The surface this nanobody covers on EthD, an ethyl tert-butyl ether degradation protein from Pseudomonadota, is mostly helical, with a loop along one edge. Hydrophobic side chains lie there among acidic residues and lysines.

Target sequence: MLKQIVLLKRRPGMTMEEFKDYYENVHSKLGEKYMPLARRYFRRYVCPEPNPITRQVEELDFDVVMEIWWDSREDFESTMESIGSGEIHRLFVEDEKKIFDRHSNRVFTVEEKESVMDRSWEGC

Starting nanobody: QVQLVESGGGLVQPGGSLRLSCAASGFTFSSAIMNWYRQVPGQGLEWVTSIIRNGAALYADSVKGRFTVSRDNPKSTVSLQMNSLKPEDTGVYYCMALDLSPDIKTHWGQGTQVTVSS

Predicted starting complex, target first:
């Protein structure tokens, strides 16, 4: 399983409500349609927490942790190529300009290491 | 057959107002995202505003606070109220529907001319 992560910031001057409304009703539907090889497609809207040092809630450089899960790198790369050209590319770019600060976008994949957590105390 | 027909364009002095209308047919209007674009002389096509099913709207920075988009789903119409018009608002205004059902399609109107001149 390959997991792609995209950090996304809303366009300056948008409220989170405006941003969520458009993303969930419009932009995500483009993704659902044109990424048929994606296993999972998430929009994880950020809920900022107090900084553990300063105790203050600070503005973050992103509003969404977007995730797409792919069965293989081949599926990821073929999809990026498919949506990276022609009319589909123009549709995505035009829609992104309506809601994202596109220079703030950060795209990467992750190497994942998972711990097994012991919850045996729950049975007391 | 899909049709989008814009109306309400014309000549207006700077600071004036116009109301554009777009009448739609041939697709499920209530589920479509309705948009206004404009072709400004010497420039490419520029996005002006979008409005989704529930009436929530987005505006380009250049028109925010001056323009108001609205839709009447029962009548299959979208309107653009343009206030405090400037010479730089001059152009051909197009209604566009992003139709999400059953396939994603874009539909364009023929356009209506707006001229802001003294």
């Amino acid at each position: 399983m390959l997991k792609q992560i995209v950090l996304l910031k809303r366009r300056p001057g948008m409220t989170m409500e405006e941003f969520k409304d458009y993303y969930e009703n419009v932009h995500s539907k483009l993704g659902e349609k044109y990424m048929p090889l994606a296993r999972r497609y998430f929009r994880r809207y950020v809920c900022p927490e107090p900084n553990p040092i300063t105790r203050q809630v600070e503005e973050l450089d992103f509003d969404v942790v977007m995730e797409i899960w792919w069965d293989s790198r081949e599926d990821f790369e073929s999809t990026m190529e498919s949506i990276g050209s022609g009319e589909i590319h123009r549709l995505f770019v035009e829609d992104e300009k309506k809601i994202f600060d596109r220079h703030s976008n950060r795209v990467f994949t992750v190497e994942e290491k998972e711990s097994v957590m012991d919850r045996s105390w729950e049975g007391c | 057959q899909v049709q989008l027909v814009e109306s309400g364009g014309g000549l207006v002095q700077p600071g004036g107002s116009l109301r554009l209308s777009c009448a739609a047919s041939g697709f499920t209007f209530s589920s479509a995202i309705m948009n206004w674009y404009r072709q400004v002389p010497g420039q490419g096509l520029e996005w002006v505003t979008s409005i989704i099913r529930n009436g929530a709207a987005l505006y380009a920075d250049s028109v925010k606070g001056r323009f108001t988009v609205s839709r009447d789903n029962p009548k299959s119409t979208v309107s653009l109220q343009m206030n405090s018009l400037k010479p730089e608002d001059t152009g051909v205004y197009y209604c566009m529907a992003l139709d999400l059902s059953p396939d994603i399609k874009t539909h364009w109107g023929q356009g209506t001319q707006v001229t802001v001149s003294s």

Numbering runs sequentially along each chain, with no antibody scheme. Every structure and outcome here is computed, so each verdict comes from a prediction and none from an assay.

At the start, the binder's CDR2 lies against target Met14, Asp21, Tyr22 and Asn25, CDR1 reaches Val26 and Lys98, and CDR3 meets Lys29, Leu30 and Lys33. The framework contacts target Arg11, Gly13 and Lys98. This design is the current lead as the trials begin.

With I104L, in CDR3, predicted binding suffers. Leucine rests on target Leu30 and Lys33 just as isoleucine does, but binder Asp103 loses its salt bridge to Lys33 while the Pro102 backbone gains a hydrogen bond to that lysine. The change in branching may shift the loop unfavorably. Ile104 stays.

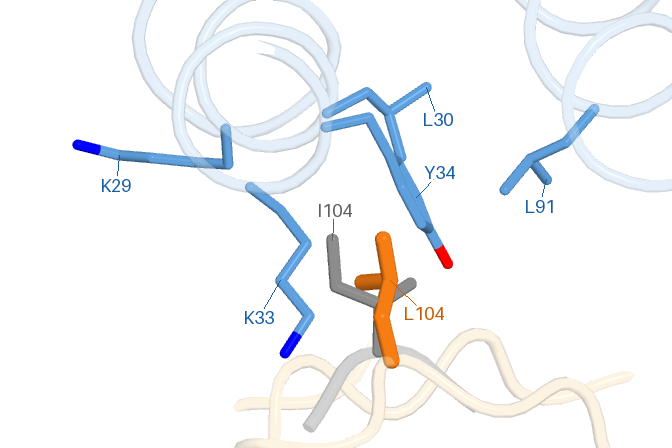
I104L is shown with the old side chain in gray, the new one in orange, and target Lys29, Leu30, Lys33, Tyr34 and Leu91 in blue. These views use one predicted model apiece and draw its polar contacts as dashes; some don't hold up in repeat predictions, and the text doesn't count them.

For mutation A56L, in CDR2, predicted affinity goes up. Alanine only grazes target Asp21, whereas leucine lies against Glu18, Asp21 and Tyr22. Binder Asn54 also gains a hydrogen bond to Asp21, while Ile52 leaves Asp21 and Asn25. The larger side chain probably covers surface that alanine leaves bare. A56L joins the current lead.

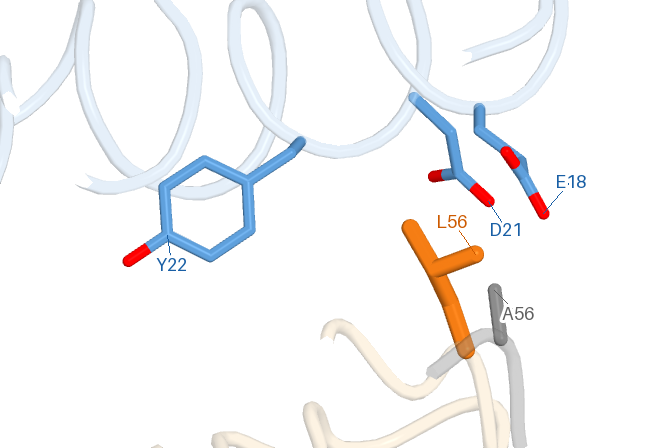
A56L is shown with target Glu18, Asp21 and Tyr22.

Introduced into the current lead, I52M produces a predicted loss in binding. This CDR2 isoleucine now sits on target Tyr22 and Val26. Methionine keeps Tyr22 but trades Val26 for the polar Asp21 and Asn25, and binder Leu56 comes off Tyr22. A long, flexible chain seems to fit this spot less well, and Ile52 is kept.

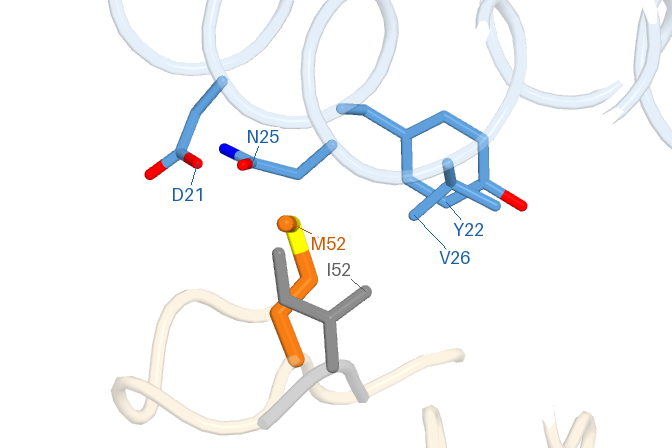
I52M is shown with target Asp21, Tyr22, Asn25 and Val26.

Following T106E, in CDR3, the binder is expected to hold the target about as tightly as the current lead does. Threonine only brushes target Glu87 and Leu91. Glutamate packs against Leu91 and forms a salt bridge with Arg90, but also brings its negative charge near Glu87. Attraction and repulsion may cancel, and the mutation is set aside.

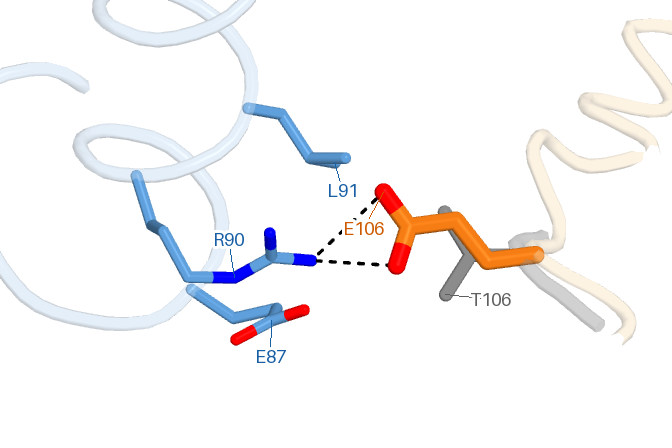
T106E is shown with target Glu87, Arg90 and Leu91.

With N35K, in CDR1, predicted binding suffers badly. Asparagine hydrogen-bonds to target Lys98, but the lysine variant gives no reliable bound structure from which to read contacts. A longer, positively charged side chain would plausibly crowd and repel Lys98. Asn35 stays.

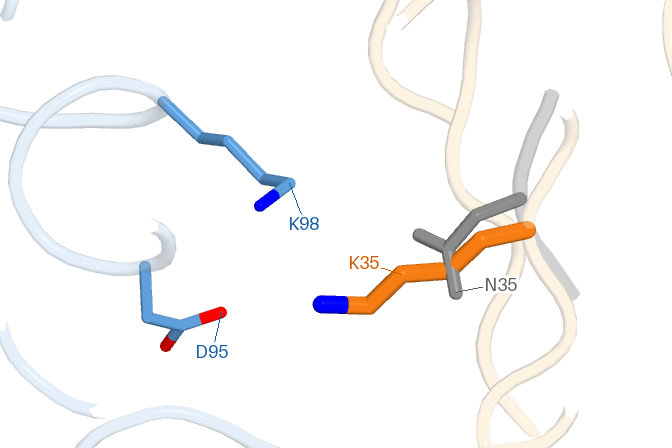
N35K is shown with target Asp95 and Lys98.

For mutation I33V, also in CDR1, computed affinity rises. Valine keeps isoleucine's contact with target Val26, and the only other change is that binder Leu100 no longer rests on Lys29. The contacts do not explain the gain, though one carbon fewer may ease a tight fit. I33V is carried forward alongside A56L.

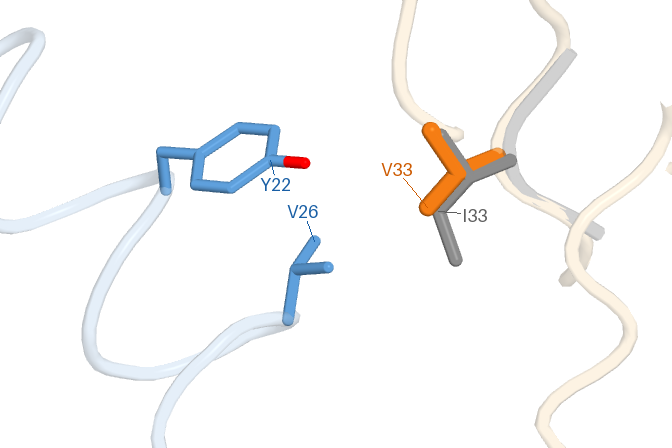
I33V is shown with target Tyr22 and Val26.

Placed in the current lead, I52L weakens modelled binding. Leucine keeps target Tyr22 and Val26 and adds Asp21, yet binder Ser50 loses a hydrogen bond to Lys98 and Leu56 again comes off Tyr22. Since methionine also does worse here, isoleucine's branch near the backbone may be what suits the site and its CDR2 neighbors. Ile52 remains.

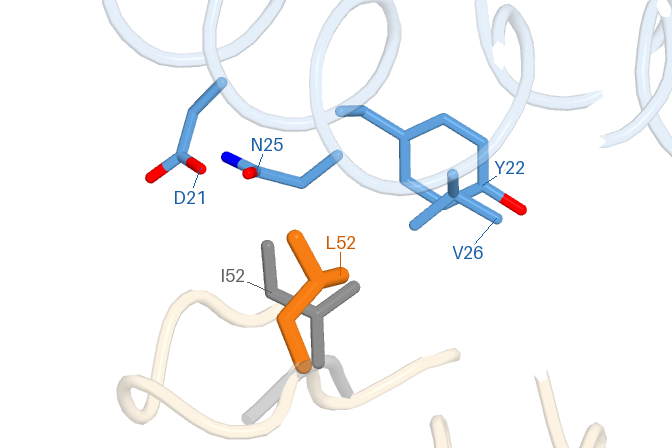
I52L is shown with target Asp21, Tyr22, Asn25 and Val26.

After K105L, in CDR3, the binder is predicted to bind about as tightly as before. Neither lysine nor leucine makes lasting contact with the target, which probably explains why swapping a charge for a hydrophobic group matters so little. The current lead keeps Lys105.

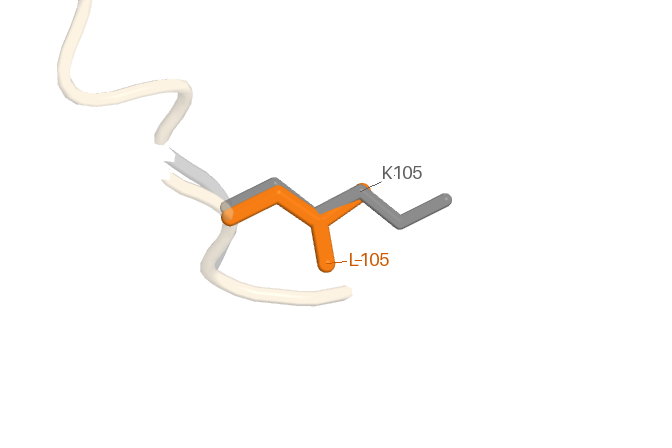
K105L is shown, with no target residue close enough to draw.

With N54D, in CDR2, predicted binding is essentially unaffected. Asparagine hydrogen-bonds to target Asp21, and aspartate replaces that bond with a like charge nearby. The contacts suggest a penalty that does not appear, so this pairing may contribute little. Asn54 is retained.

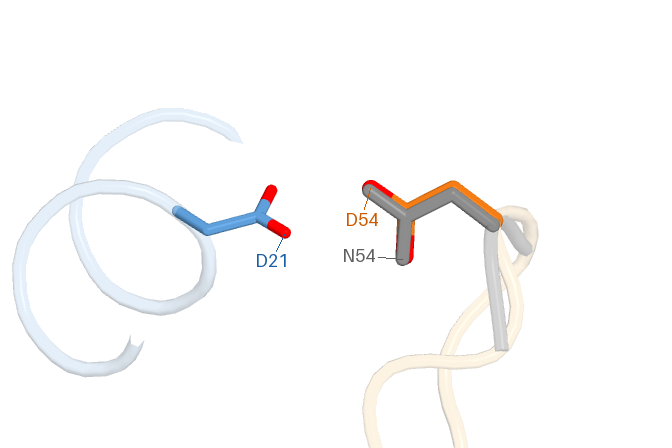
N54D is shown with target Asp21.

For mutation L56V, expected affinity stays about level. Valine still lies against target Glu18 and Asp21 but falls short of Tyr22. Binder Ile52 regains Asp21, and Asn54 loses its hydrogen bond there. A medium-sized aliphatic side chain appears sufficient at this position, even without reaching the tyrosine. Leu56 stays in the current lead.

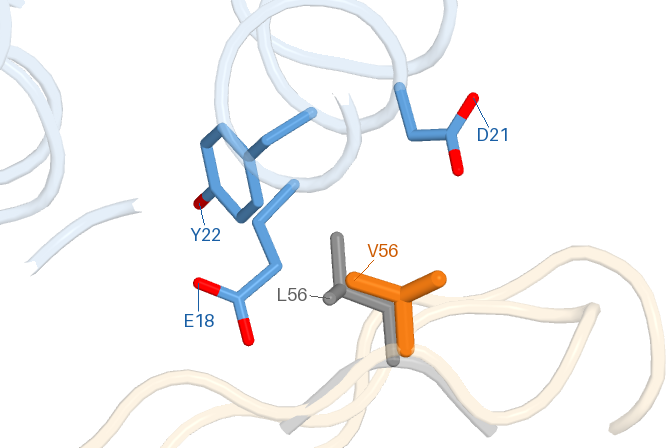
L56V is shown with target Glu18, Asp21 and Tyr22.

Introduced into the current lead, L100P produces a large loss in predicted binding. This CDR3 leucine makes only glancing contact with target Asn25 and Val26, and proline makes none that persists. So small a change in contacts hardly accounts for the drop. Proline restricts the backbone and removes an amide hydrogen, so it may distort the loop. Leu100 is kept.

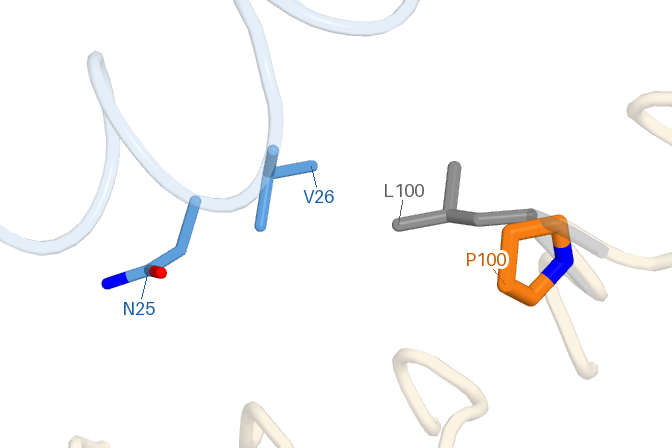
L100P is shown with target Asn25 and Val26.

Following L58I, in CDR2, the binder should hold the target about as tightly as the current lead, by prediction. Leucine touches target Met14, Tyr22 and Lys98, whereas isoleucine keeps only Tyr22. Meanwhile, binder Tyr37 replaces Ser50 as a hydrogen-bond partner of Lys98, and Ile52 picks up Asn25. These adjustments may offset the lost packing. The mutation is not adopted.

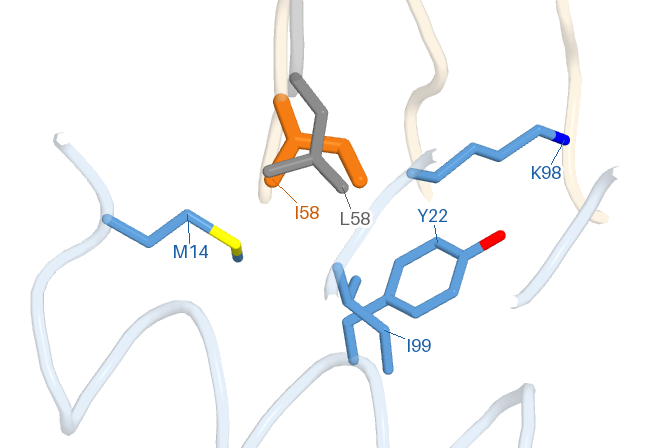
L58I is shown with target Met14, Tyr22, Lys98 and Ile99.

With D103Q, in CDR3, modelled binding is little changed. Aspartate forms a salt bridge with target Lys33, which glutamine scarcely reaches. The bridge therefore seems dispensable, and its loss alone is unlikely to explain the earlier I104L result. Asp103 stays.

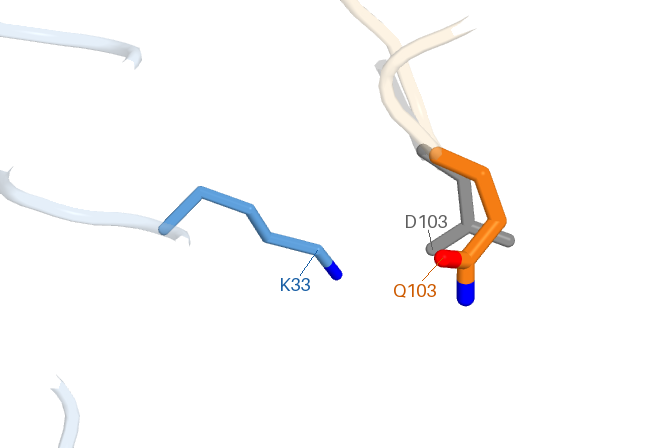
D103Q is shown with target Lys33.

For mutation L56F, predicted affinity goes down. Phenylalanine contacts target Glu18 and Asp21 but not Tyr22. Valine misses Tyr22 without penalty, so the likelier cause lies elsewhere: binder Trp47 comes off Arg11 and Ile52 comes off Val26. The bulky ring may push the binder out of register. Leu56 is kept.

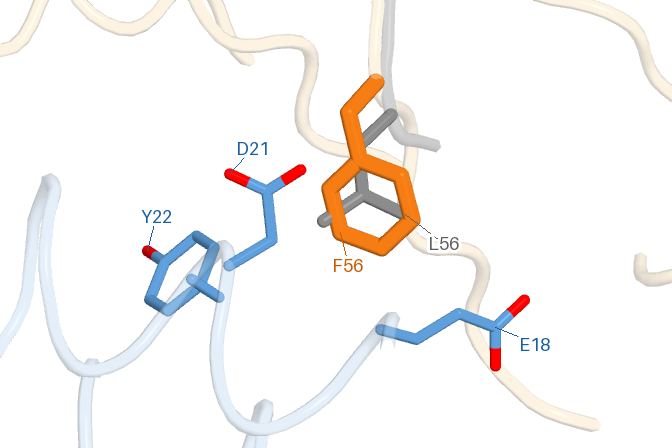
L56F is shown with target Glu18, Asp21 and Tyr22.

Added to the current lead, S31D produces no net change in computed binding. Neither serine nor aspartate at this CDR1 position stays in touch with the target, so the new charge apparently has nothing to act on. Ser31 remains.

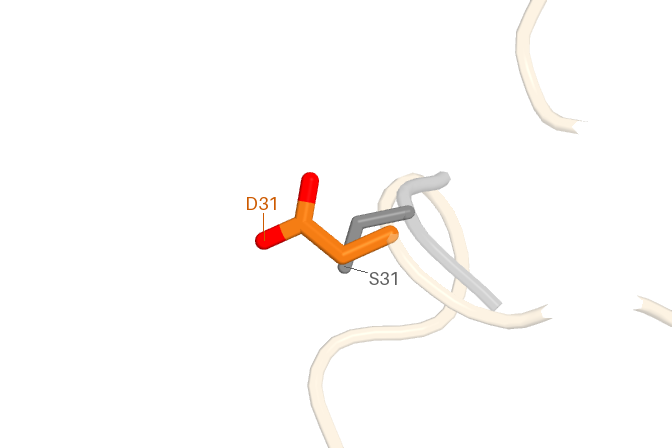
S31D is shown, with no target residue close enough to draw.

The best design overall carries I33V/A56L. It is predicted to bind far better than the starting nanobody, and its interface is modelled with confidence.

Final nanobody: QVQLVESGGGLVQPGGSLRLSCAASGFTFSSAVMNWYRQVPGQGLEWVTSIIRNGLALYADSVKGRFTVSRDNPKSTVSLQMNSLKPEDTGVYYCMALDLSPDIKTHWGQGTQVTVSS

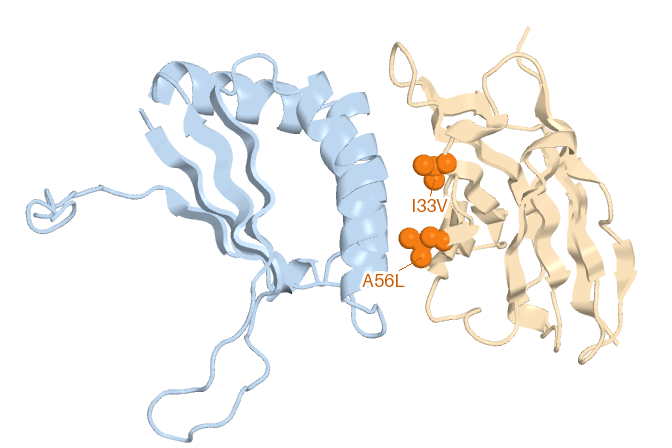
The whole final complex is shown with the target in pale blue, the binder in pale orange, and the side chains that differ from the start as orange spheres.

Against this target, the predictions favor well-fitted aliphatic side chains on the helix running from Glu18 to Tyr34. Binder position 56, over target Glu18 and Asp21, does best with leucine or valine, alanine seeming too small and phenylalanine too large. Three other positions favor particular β-branched residues: valine at 33 against target Val26, isoleucine at 52 against Tyr22 and Val26, and isoleucine at 104 against Leu30, Lys33 and Tyr34. Position 58, on target Tyr22, accepts leucine or isoleucine.

At target Lys98, the predictions favor a short, neutral hydrogen-bond partner at binder position 35, with Ser50 also bonding to that lysine. Binder Trp47, Tyr59 and Asp61 hold target Arg11 in the model, though none is tested by mutation. The charge changes tried at binder positions 31, 54, 103, 105 and 106 make little predicted difference. The changes most to avoid are lysine at 35 and proline at 100, followed by methionine or leucine at 52, phenylalanine at 56 and leucine at 104.